# Designing a nanobody against a DUF2384 protein

The target is a DUF2384 domain-containing protein from Microbacteriaceae, and the sequence may be just one domain of it. The site combines an N-terminal strand with neighbouring helices and loops.

Target sequence: MDVVEYGSWRRAGDEARELTIAQIATRRREVLGVRLVAYIGGEGTTSVVGAWVEGRAVPSADSDARLRTAFHALGILLERWDAVTIQSWFKGMNPLLGDVSPSRFLRERAPEAASDVLVAARFAMIS

Starting nanobody: QVQLQESGGGLVQAGGSLRLSCAASGRTSSIDAVAWFRQTPGKEREFVAAILLSSGRTLYADSVKGRLTISRGNAKNTVSLQMNVLKPDDTAVYYCAALVDTDDYGAIYWGQGTQVTVSS

Structure prediction before any mutation:
């Protein structure tokens, strides 16, 4: 049995670690939309996303970690999916995540546990 | 790189049980999840079950829910698939797969497969 390699998965991980949150928010706001970005970050309003993009505010450590995990998952999914499909995946119930959506899972769990979303994203690319 | 070896397959009567095992060697610390797939001739591989190694969370295909159980095995770097109340439709080659995140690539490694045959 051979191996199947996904170069885009490594690039997604590197970018999620290396970019500033402003850079991440700028690149991904167009794909996920400001409502989903704010929701995943655990903040109360969508106006905060603009502040992050413009460098006028810094998200909390937990918000930063959640957003970086979402950005990583997005990069994995872009291997095969367009924005509409990716948004639907983030909003839809996911059995691997205990029948909650990836966006809800990211919002509600400690950042250390959010890595399950990355595994779910990889499974979506091979299913 | 990671090598996977399945074992435990064989011939069993309908209603019987088998326990499959998947042993991983090599860079096993980078394995995030292990899954079982199965394949009959002429068809694409079908997802059966998965376990996330960090949390222990599991996922099952609807066709096997309640009959099959994926778990960490007793031996280090081993994942097991307990298969109960087997049906002829469960006849297939069963493959384990490891989802691995390497420094350079995300990758999926596949084992060689083990045959399960369920007779009526």
């Amino acid at each position: 049995m051979d191996v199947v390699e996904y170069g885009s998965w490594r690039r997604a991980g590197d970018e999620a670690r290396e970019l500033t949150i402003a850079q991440i928010a700028t690149r991904r706001r167009e794909v996920l939309g400001v409502r989903l970005v704010a929701y995943i970050g655990g903040e109360g309003t969508t106006s905060v996303v603009g502040a992050w993009v413009e460098g006028r505010a810094v998200p909390s450590a937990d918000s930063d970690a959640r957003l970086r995990t979402a950005f990583h998952a997005l990069g994995i999914l872009l291997e095969r999916w367009d924005a509409v499909t990716i948004q639907s995946w983030f909003k839809g119930m996911n059995p691997l995540l205990g029948d909650v959506s990836p966006s809800r899972f990211l919002r509600e769990r400690a950042p250390e546990a959010a890595s399950d979303v990355l595994v779910a994203a990889r499974f979506a690319m091979i299913s | 790189q990671v090598q996977l070896q399945e074992s435990g397959g064989g011939l069993v009567q309908a209603g019987g049980s088998l326990r499959l095992s998947c042993a991983a060697s090599g860079r096993t610390s980078s394995i995030d999840a292990v899954a079982w797939f199965r394949q009959t001739p002429g068809k694409e591989r079908e997802f059966v079950a998965a376990i996330l190694l960090s949390s222990g969370r599991t996922l099952y295909a609807d066709s096997v829910k309640g009959r099959l159980t994926i778990s960490r095995g007793n031996a280090k770097n081993t994942v097991s698939l307990q298969m109960n109340v087997l049906k002829p439709d469960d006849t297939a080659v069963y493959y384990c797969a490891a989802l691995v995140d390497t420094d350079d690539y995300g990758a999926i490694y596949w084992g060689q497969g083990t045959q399960v045959t369920v007779s009526s």

Residues are numbered sequentially along each chain, without an antibody numbering scheme. All structures and effects on binding are computed, not measured. Each candidate is built on the running best and compared with it.

## 1. G106E

G106, in the binder's CDR3, only grazes target E5, Y6 and W9. How would you characterise the impact of G106E on the bound state?

Its predicted stability is about the same, so the change is left behind. The glutamate makes a backbone hydrogen bond with target Y6, packs against W9 and forms a salt bridge with R122. These contacts do not explain why nothing is gained.

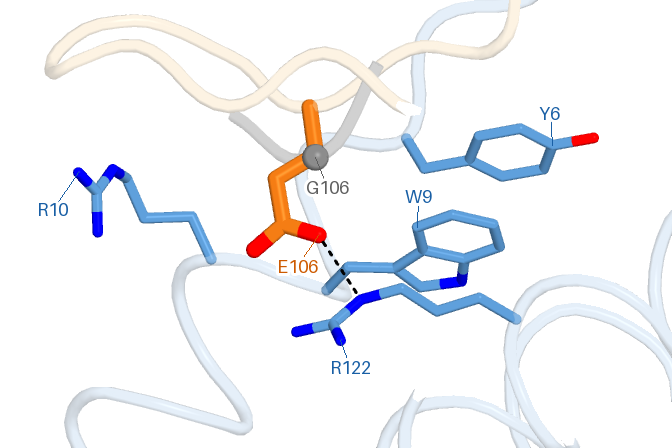
G106E, with the old side chain in gray, the new one in orange, and target Y6, W9, R10 and R122 in blue. These views use one predicted model apiece and draw its polar contacts as dashes; a bond that most other predictions lack is treated as absent in the text.

## 2. A107I

A107, also in CDR3, rests against target E5. Is A107I one to keep or toss?

Toss it: predicted binding worsens. The candidate has no reliable modelled pose, so its contacts cannot tell us why.

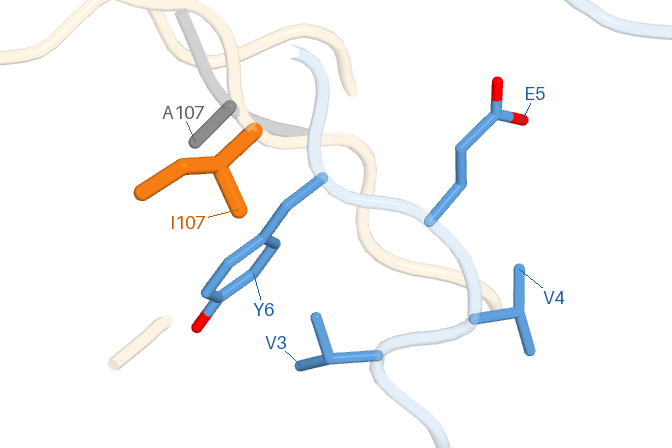
A107I beside target V3, V4, E5 and Y6.

## 3. I108L

CDR3's I108 hydrogen-bonds to target V4, backbone to backbone, and packs against Y6, W9 and I126. If I108L were made, would binding suffer?

No, it is predicted to improve, and this becomes the running best. Leucine retains the V4 bond and I126 contact, while binder L99 now meets target W9. Moving the side-chain branch away from the backbone may let these hydrophobic groups fit together more comfortably.

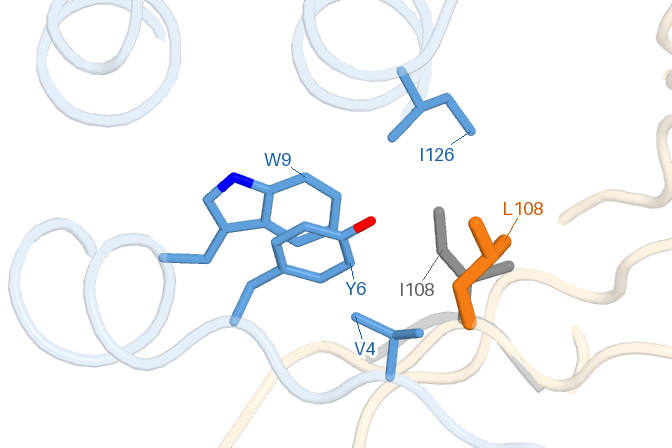
I108L with target V4, Y6, W9 and I126.

## 4. A107I with L108 present

Binder A107 still lies against target E5. What does A107I do to the bound state in this setting?

The model destabilises it, and alanine stays. Isoleucine merely brushes target V4, E5 and Y6, and binder L99 loses its contact with target W9. A bulky branch here may disturb how the loop sits.

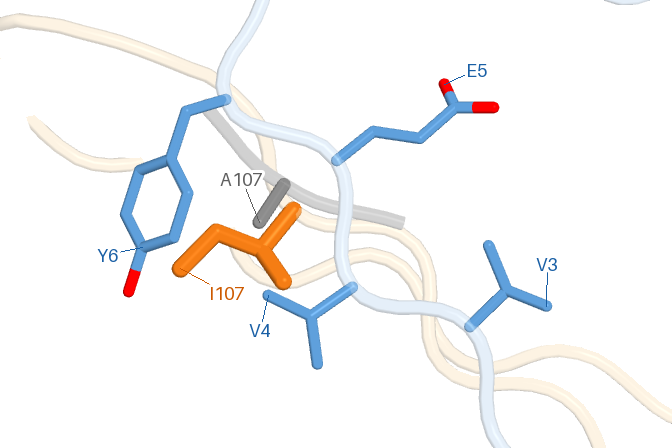
A107I in the L108 design, near target V3, V4, E5 and Y6.

## 5. Y105F

CDR3's Y105 packs against target E5 and R10. For binding, should Y105F be kept or tossed?

Either would do, since predicted binding hardly moves; the running best stands. Phenylalanine only skims target R10, while binder D32 gains a salt bridge with target R122. The tyrosine hydroxyl seems dispensable in this design.

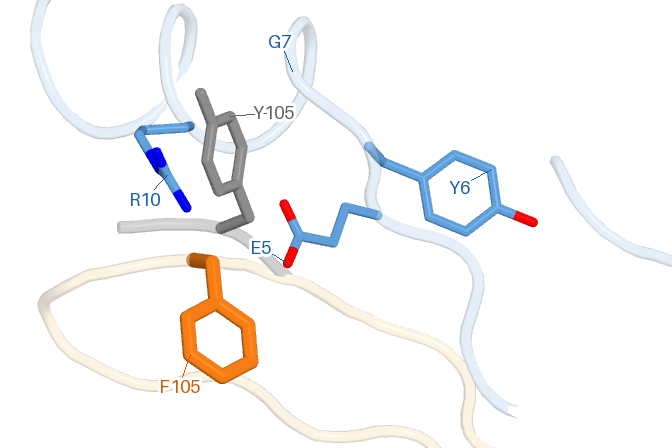
Y105F near target E5, Y6, G7 and R10.

## 6. Y105D

Y105D replaces that same ring, lying against target E5 and R10, with a short acid. Would binding suffer?

No, it is expected to hold steady, and tyrosine stays. Aspartate also makes only glancing contact with target R10. Together, the two substitutions suggest that the ring's packing contributes little here.

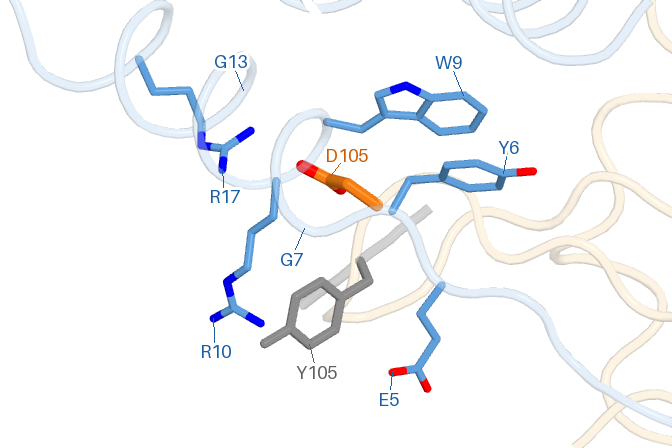
Y105D with surrounding target residues, including E5, W9, R10 and R17.

## 7. G106R

In the running best, binder G106 makes a backbone hydrogen bond with target Y6. How does G106R affect the bound state?

It is predicted to be less stable, so glycine stays. Arginine preserves the bond and packs against target W9, but brings positive charge close to R17 and R122. Since glutamate was tolerated here, repulsion is a likelier cause than size alone.

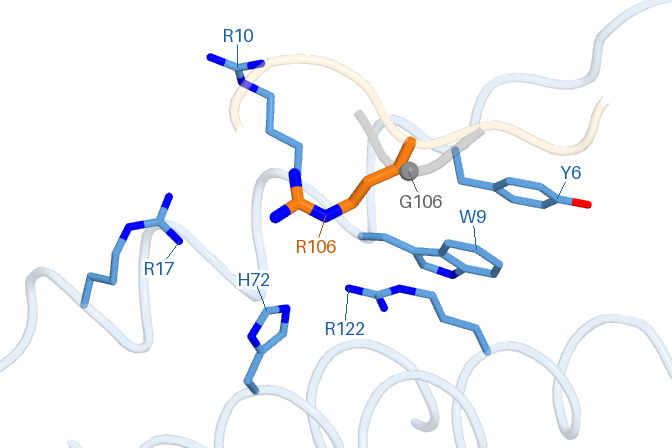
G106R among target Y6, W9, R10, R17, H72 and R122.

## 8. A107W

A107W puts a large aromatic ring where the binder's alanine touches target E5. Keep or toss?

Toss; computed binding is weaker. Tryptophan reaches target V3 as well as E5, but binder G106 loses its bond to target Y6, and binder L99 leaves target W9. As with isoleucine, extra bulk appears to unsettle the loop.

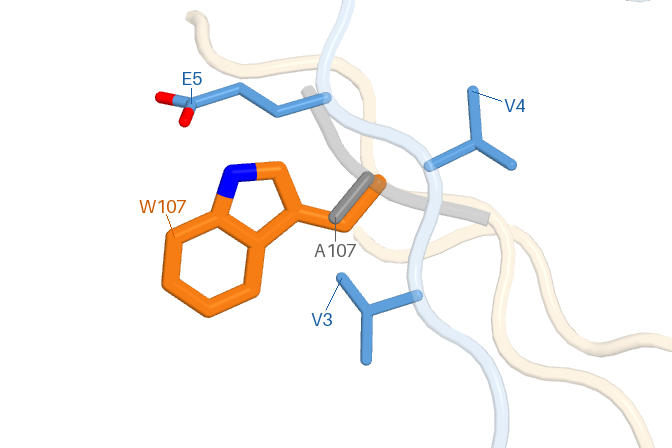
A107W alongside target V3, V4 and E5.

## 9. R57N

R57, in CDR2, lies against target L96, L97 and G98, close to the positively charged target R109. Would R57N harm binding?

No, predicted binding improves greatly, giving a new running best. Asparagine packs against target L96 and hydrogen-bonds to its backbone. Binder F47 and L59 also gain contact with target F123, though some contacts elsewhere disappear. The benefit probably comes from removing repulsion while supplying a short polar group suited to the loop's backbone.

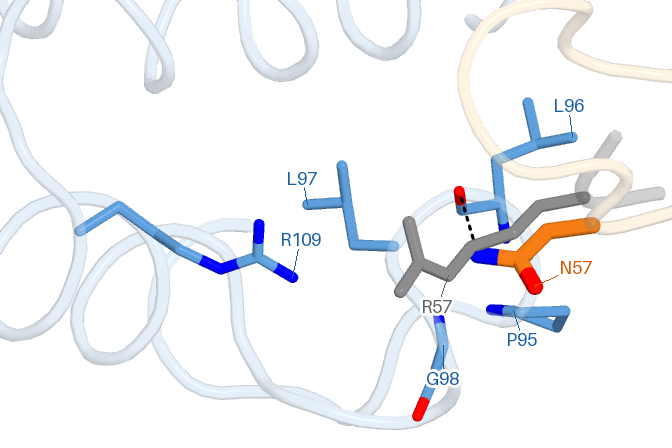
R57N by target P95, L96, L97, G98 and R109.

## 10. T102I

CDR3's T102 has no consistent contact with the target. What impact does T102I have on the bound state?

The prediction is essentially unaltered, so threonine remains. Isoleucine packs against target L118 and V119, but contacts shift elsewhere, including the loss of binder L99's packing on target W9. Gains and losses may cancel.

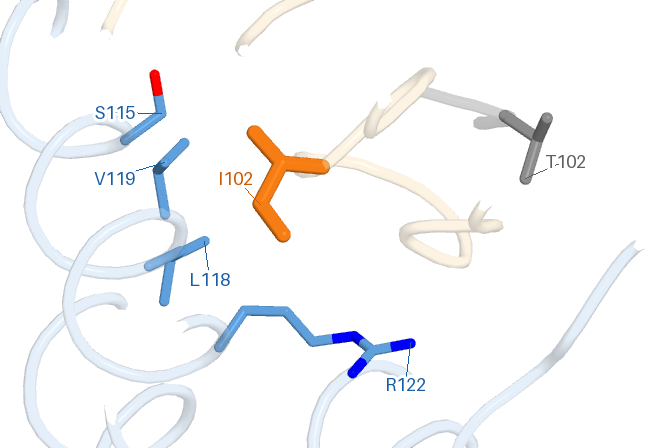
T102I near target S115, L118, V119 and R122, with the old binder laid onto the new pose.

## 11. D32T and A33G

In CDR1, D32 packs against target V119 and A33 just brushes it. Are D32T and A33G worth keeping together?

Keep them: binding is predicted to improve, and both enter the running best. T32 still meets target V119, while G33 lightly touches V119 and F123. Binder D104 gains a salt bridge with target R17, and binder Y105 a hydrogen bond to target R10. Less charge and bulk may suit this hydrophobic patch, but neither change can be credited alone.

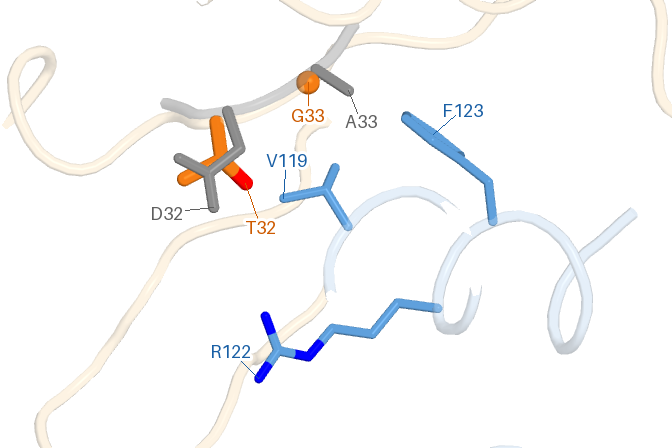
D32T and A33G facing target V119, R122 and F123.

## 12. A35E

CDR1's A35 sits against target F123. If A35E were made, would binding suffer?

Yes, severely in the prediction, and the change is dropped. Glutamate touches target F123 and I126 and hydrogen-bonds to S127, while binder Y105 loses its bond to target R10. The new bond probably cannot repay the cost of burying a charge among hydrophobic side chains.

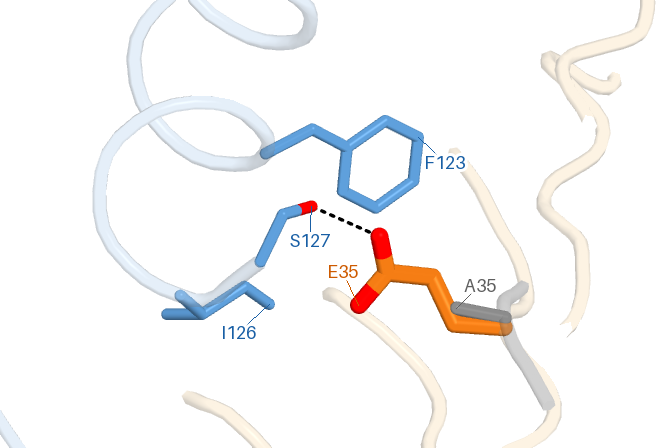
A35E against target F123, I126 and S127.

## 13. S54Y

CDR2's S54 hydrogen-bonds to target D116. How would you describe the effect of S54Y on the bound state?

The modelled complex is strongly destabilised, so serine stays. Tyrosine finds no lasting contact with the target. Its hydroxyl presumably sits too far out to replace serine's bond to the aspartate.

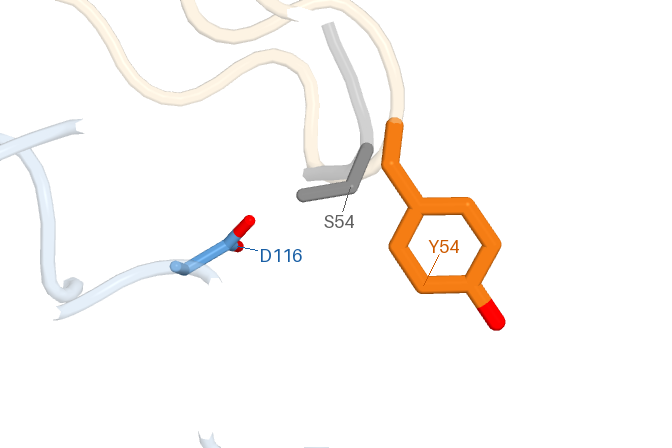
S54Y near target D116.

## 14. V34I and L59F

CDR1's V34 grazes target F123, and CDR2's L59 packs against target P95 and L96. Keep or toss V34I with L59F?

Toss them; predicted binding is much worse. Both new residues retain the old partners, but binder L99 loses target W9 and binder Y105 loses its bond to target R10. Added bulk may shift the binder, though the responsible change is unclear.

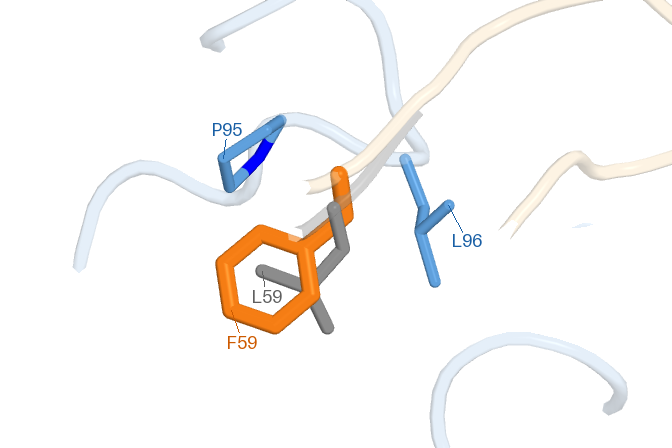
L59F beside target P95 and L96.

## 15. G33F and L52M

Binder G33 lightly touches target V119 and F123, while CDR2's L52 packs against target L96, D116 and V119. Would G33F with L52M hurt binding?

Yes, a large loss is predicted, and neither is retained. Methionine keeps leucine's partners, and phenylalanine packs against target L96, V119 and F123. However, binder A35, F37 and F47 lose their contacts with target F123, I126 and S127, respectively. The ring may wedge the surfaces apart, but methionine's share is unknown.

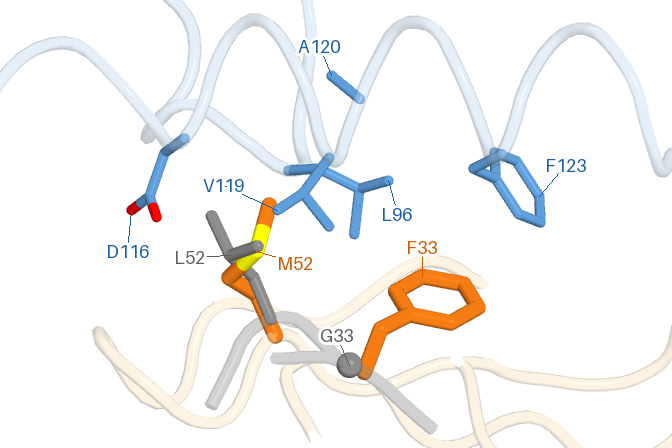
G33F and L52M with target L96, D116, V119, A120 and F123.

## 16. L99F and Y109F

In CDR3, L99 packs against target W9, R122 and F123, and Y109 against target V3. What do L99F and Y109F together do to the bound state?

They destabilise it sharply in the model and are discarded. Both keep their partners, and F99 adds target I126. Crowding at binder position 99 is plausible, but the contacts neither explain the loss nor assign it to one change.

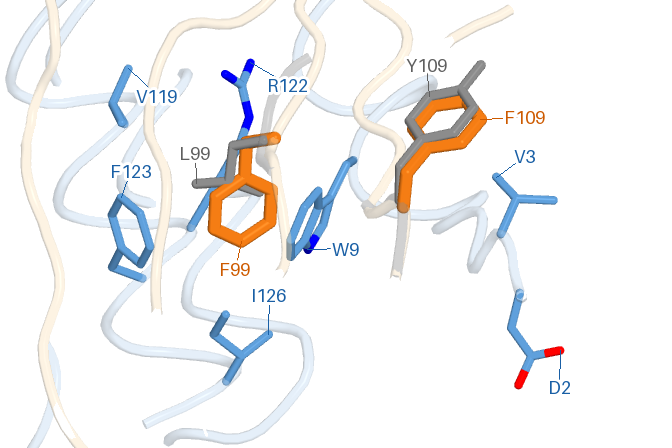
L99F and Y109F with target residues including V3, W9, R122, F123 and I126.

## 17. L52H and Y105F

Binder L52 rests against target L96, D116 and V119; binder Y105 packs against target E5 and R10 and hydrogen-bonds to R10. Should L52H with Y105F be kept or tossed?

Toss the pair, as predicted binding weakens. Histidine loses target L96 and hydrogen-bonds to D116, while binder S54 loses its own D116 bond. Phenylalanine packs against target E5, W9 and R10 but cannot make the hydroxyl's bond. Y105F alone was neutral earlier, but tyrosine then lacked that bond, so either change could contribute.

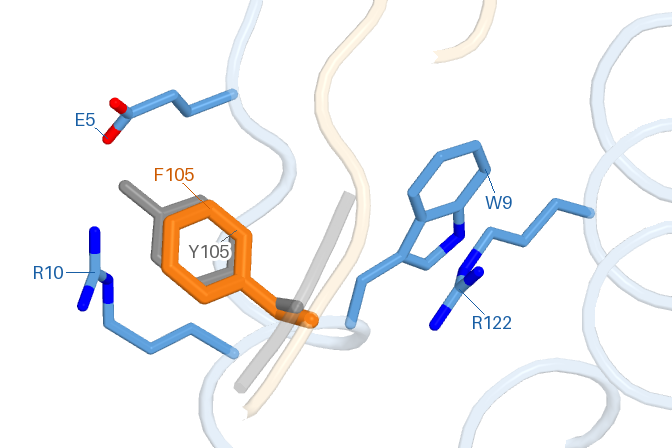
Y105F near target E5, W9, R10 and R122.

## What this target wants from a binder

The best design carries D32T, A33G, R57N and I108L. Its modelled interface is confident, and its predicted binding is far better than the starting nanobody's.

Final sequence: QVQLQESGGGLVQAGGSLRLSCAASGRTSSITGVAWFRQTPGKEREFVAAILLSSGNTLYADSVKGRLTISRGNAKNTVSLQMNVLKPDDTAVYYCAALVDTDDYGALYWGQGTQVTVSS

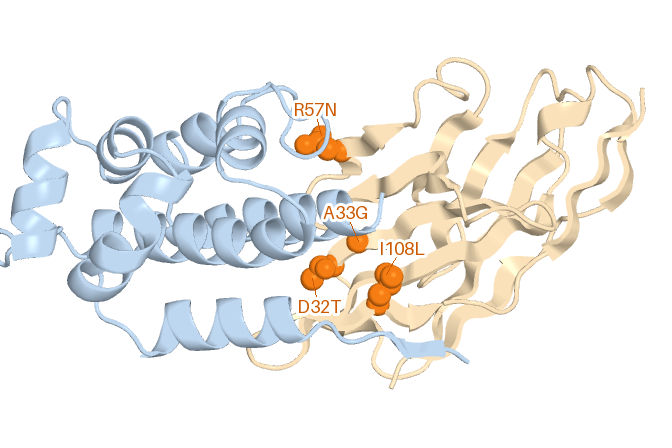
The final complex, with the target in pale blue, the binder in pale orange and side chains that differ from the start as orange spheres.

The predictions favor compact, uncharged side chains against target V119, F123 and I126. Binder T32, G33, A35 and A50 face this patch, framework F37 covers I126, and L99 spans target W9 and F123. In CDR2, they favor leucines at 52 and 59 against target L96, a short polar N57 bonding to its backbone, and S54 bonding to target D116.

Along the target's N-terminal strand, binder L108 and W110 make backbone bonds to V4 and D2. Leucine is preferred to isoleucine at binder position 108, and small alanine at 107. Binder D104 and Y105 meet target R17 and R10, although position 105 tolerated substitution in an earlier design.

The predictions disfavor arginine at binder positions 57 and 106, near the target's own arginines, as well as glutamate at 35 and bulk at 54 or 107. Phenylalanine at 33, 59 or 99 is also suspect, though each was tried only alongside another change. Extra contacts alone do not ensure better predicted binding.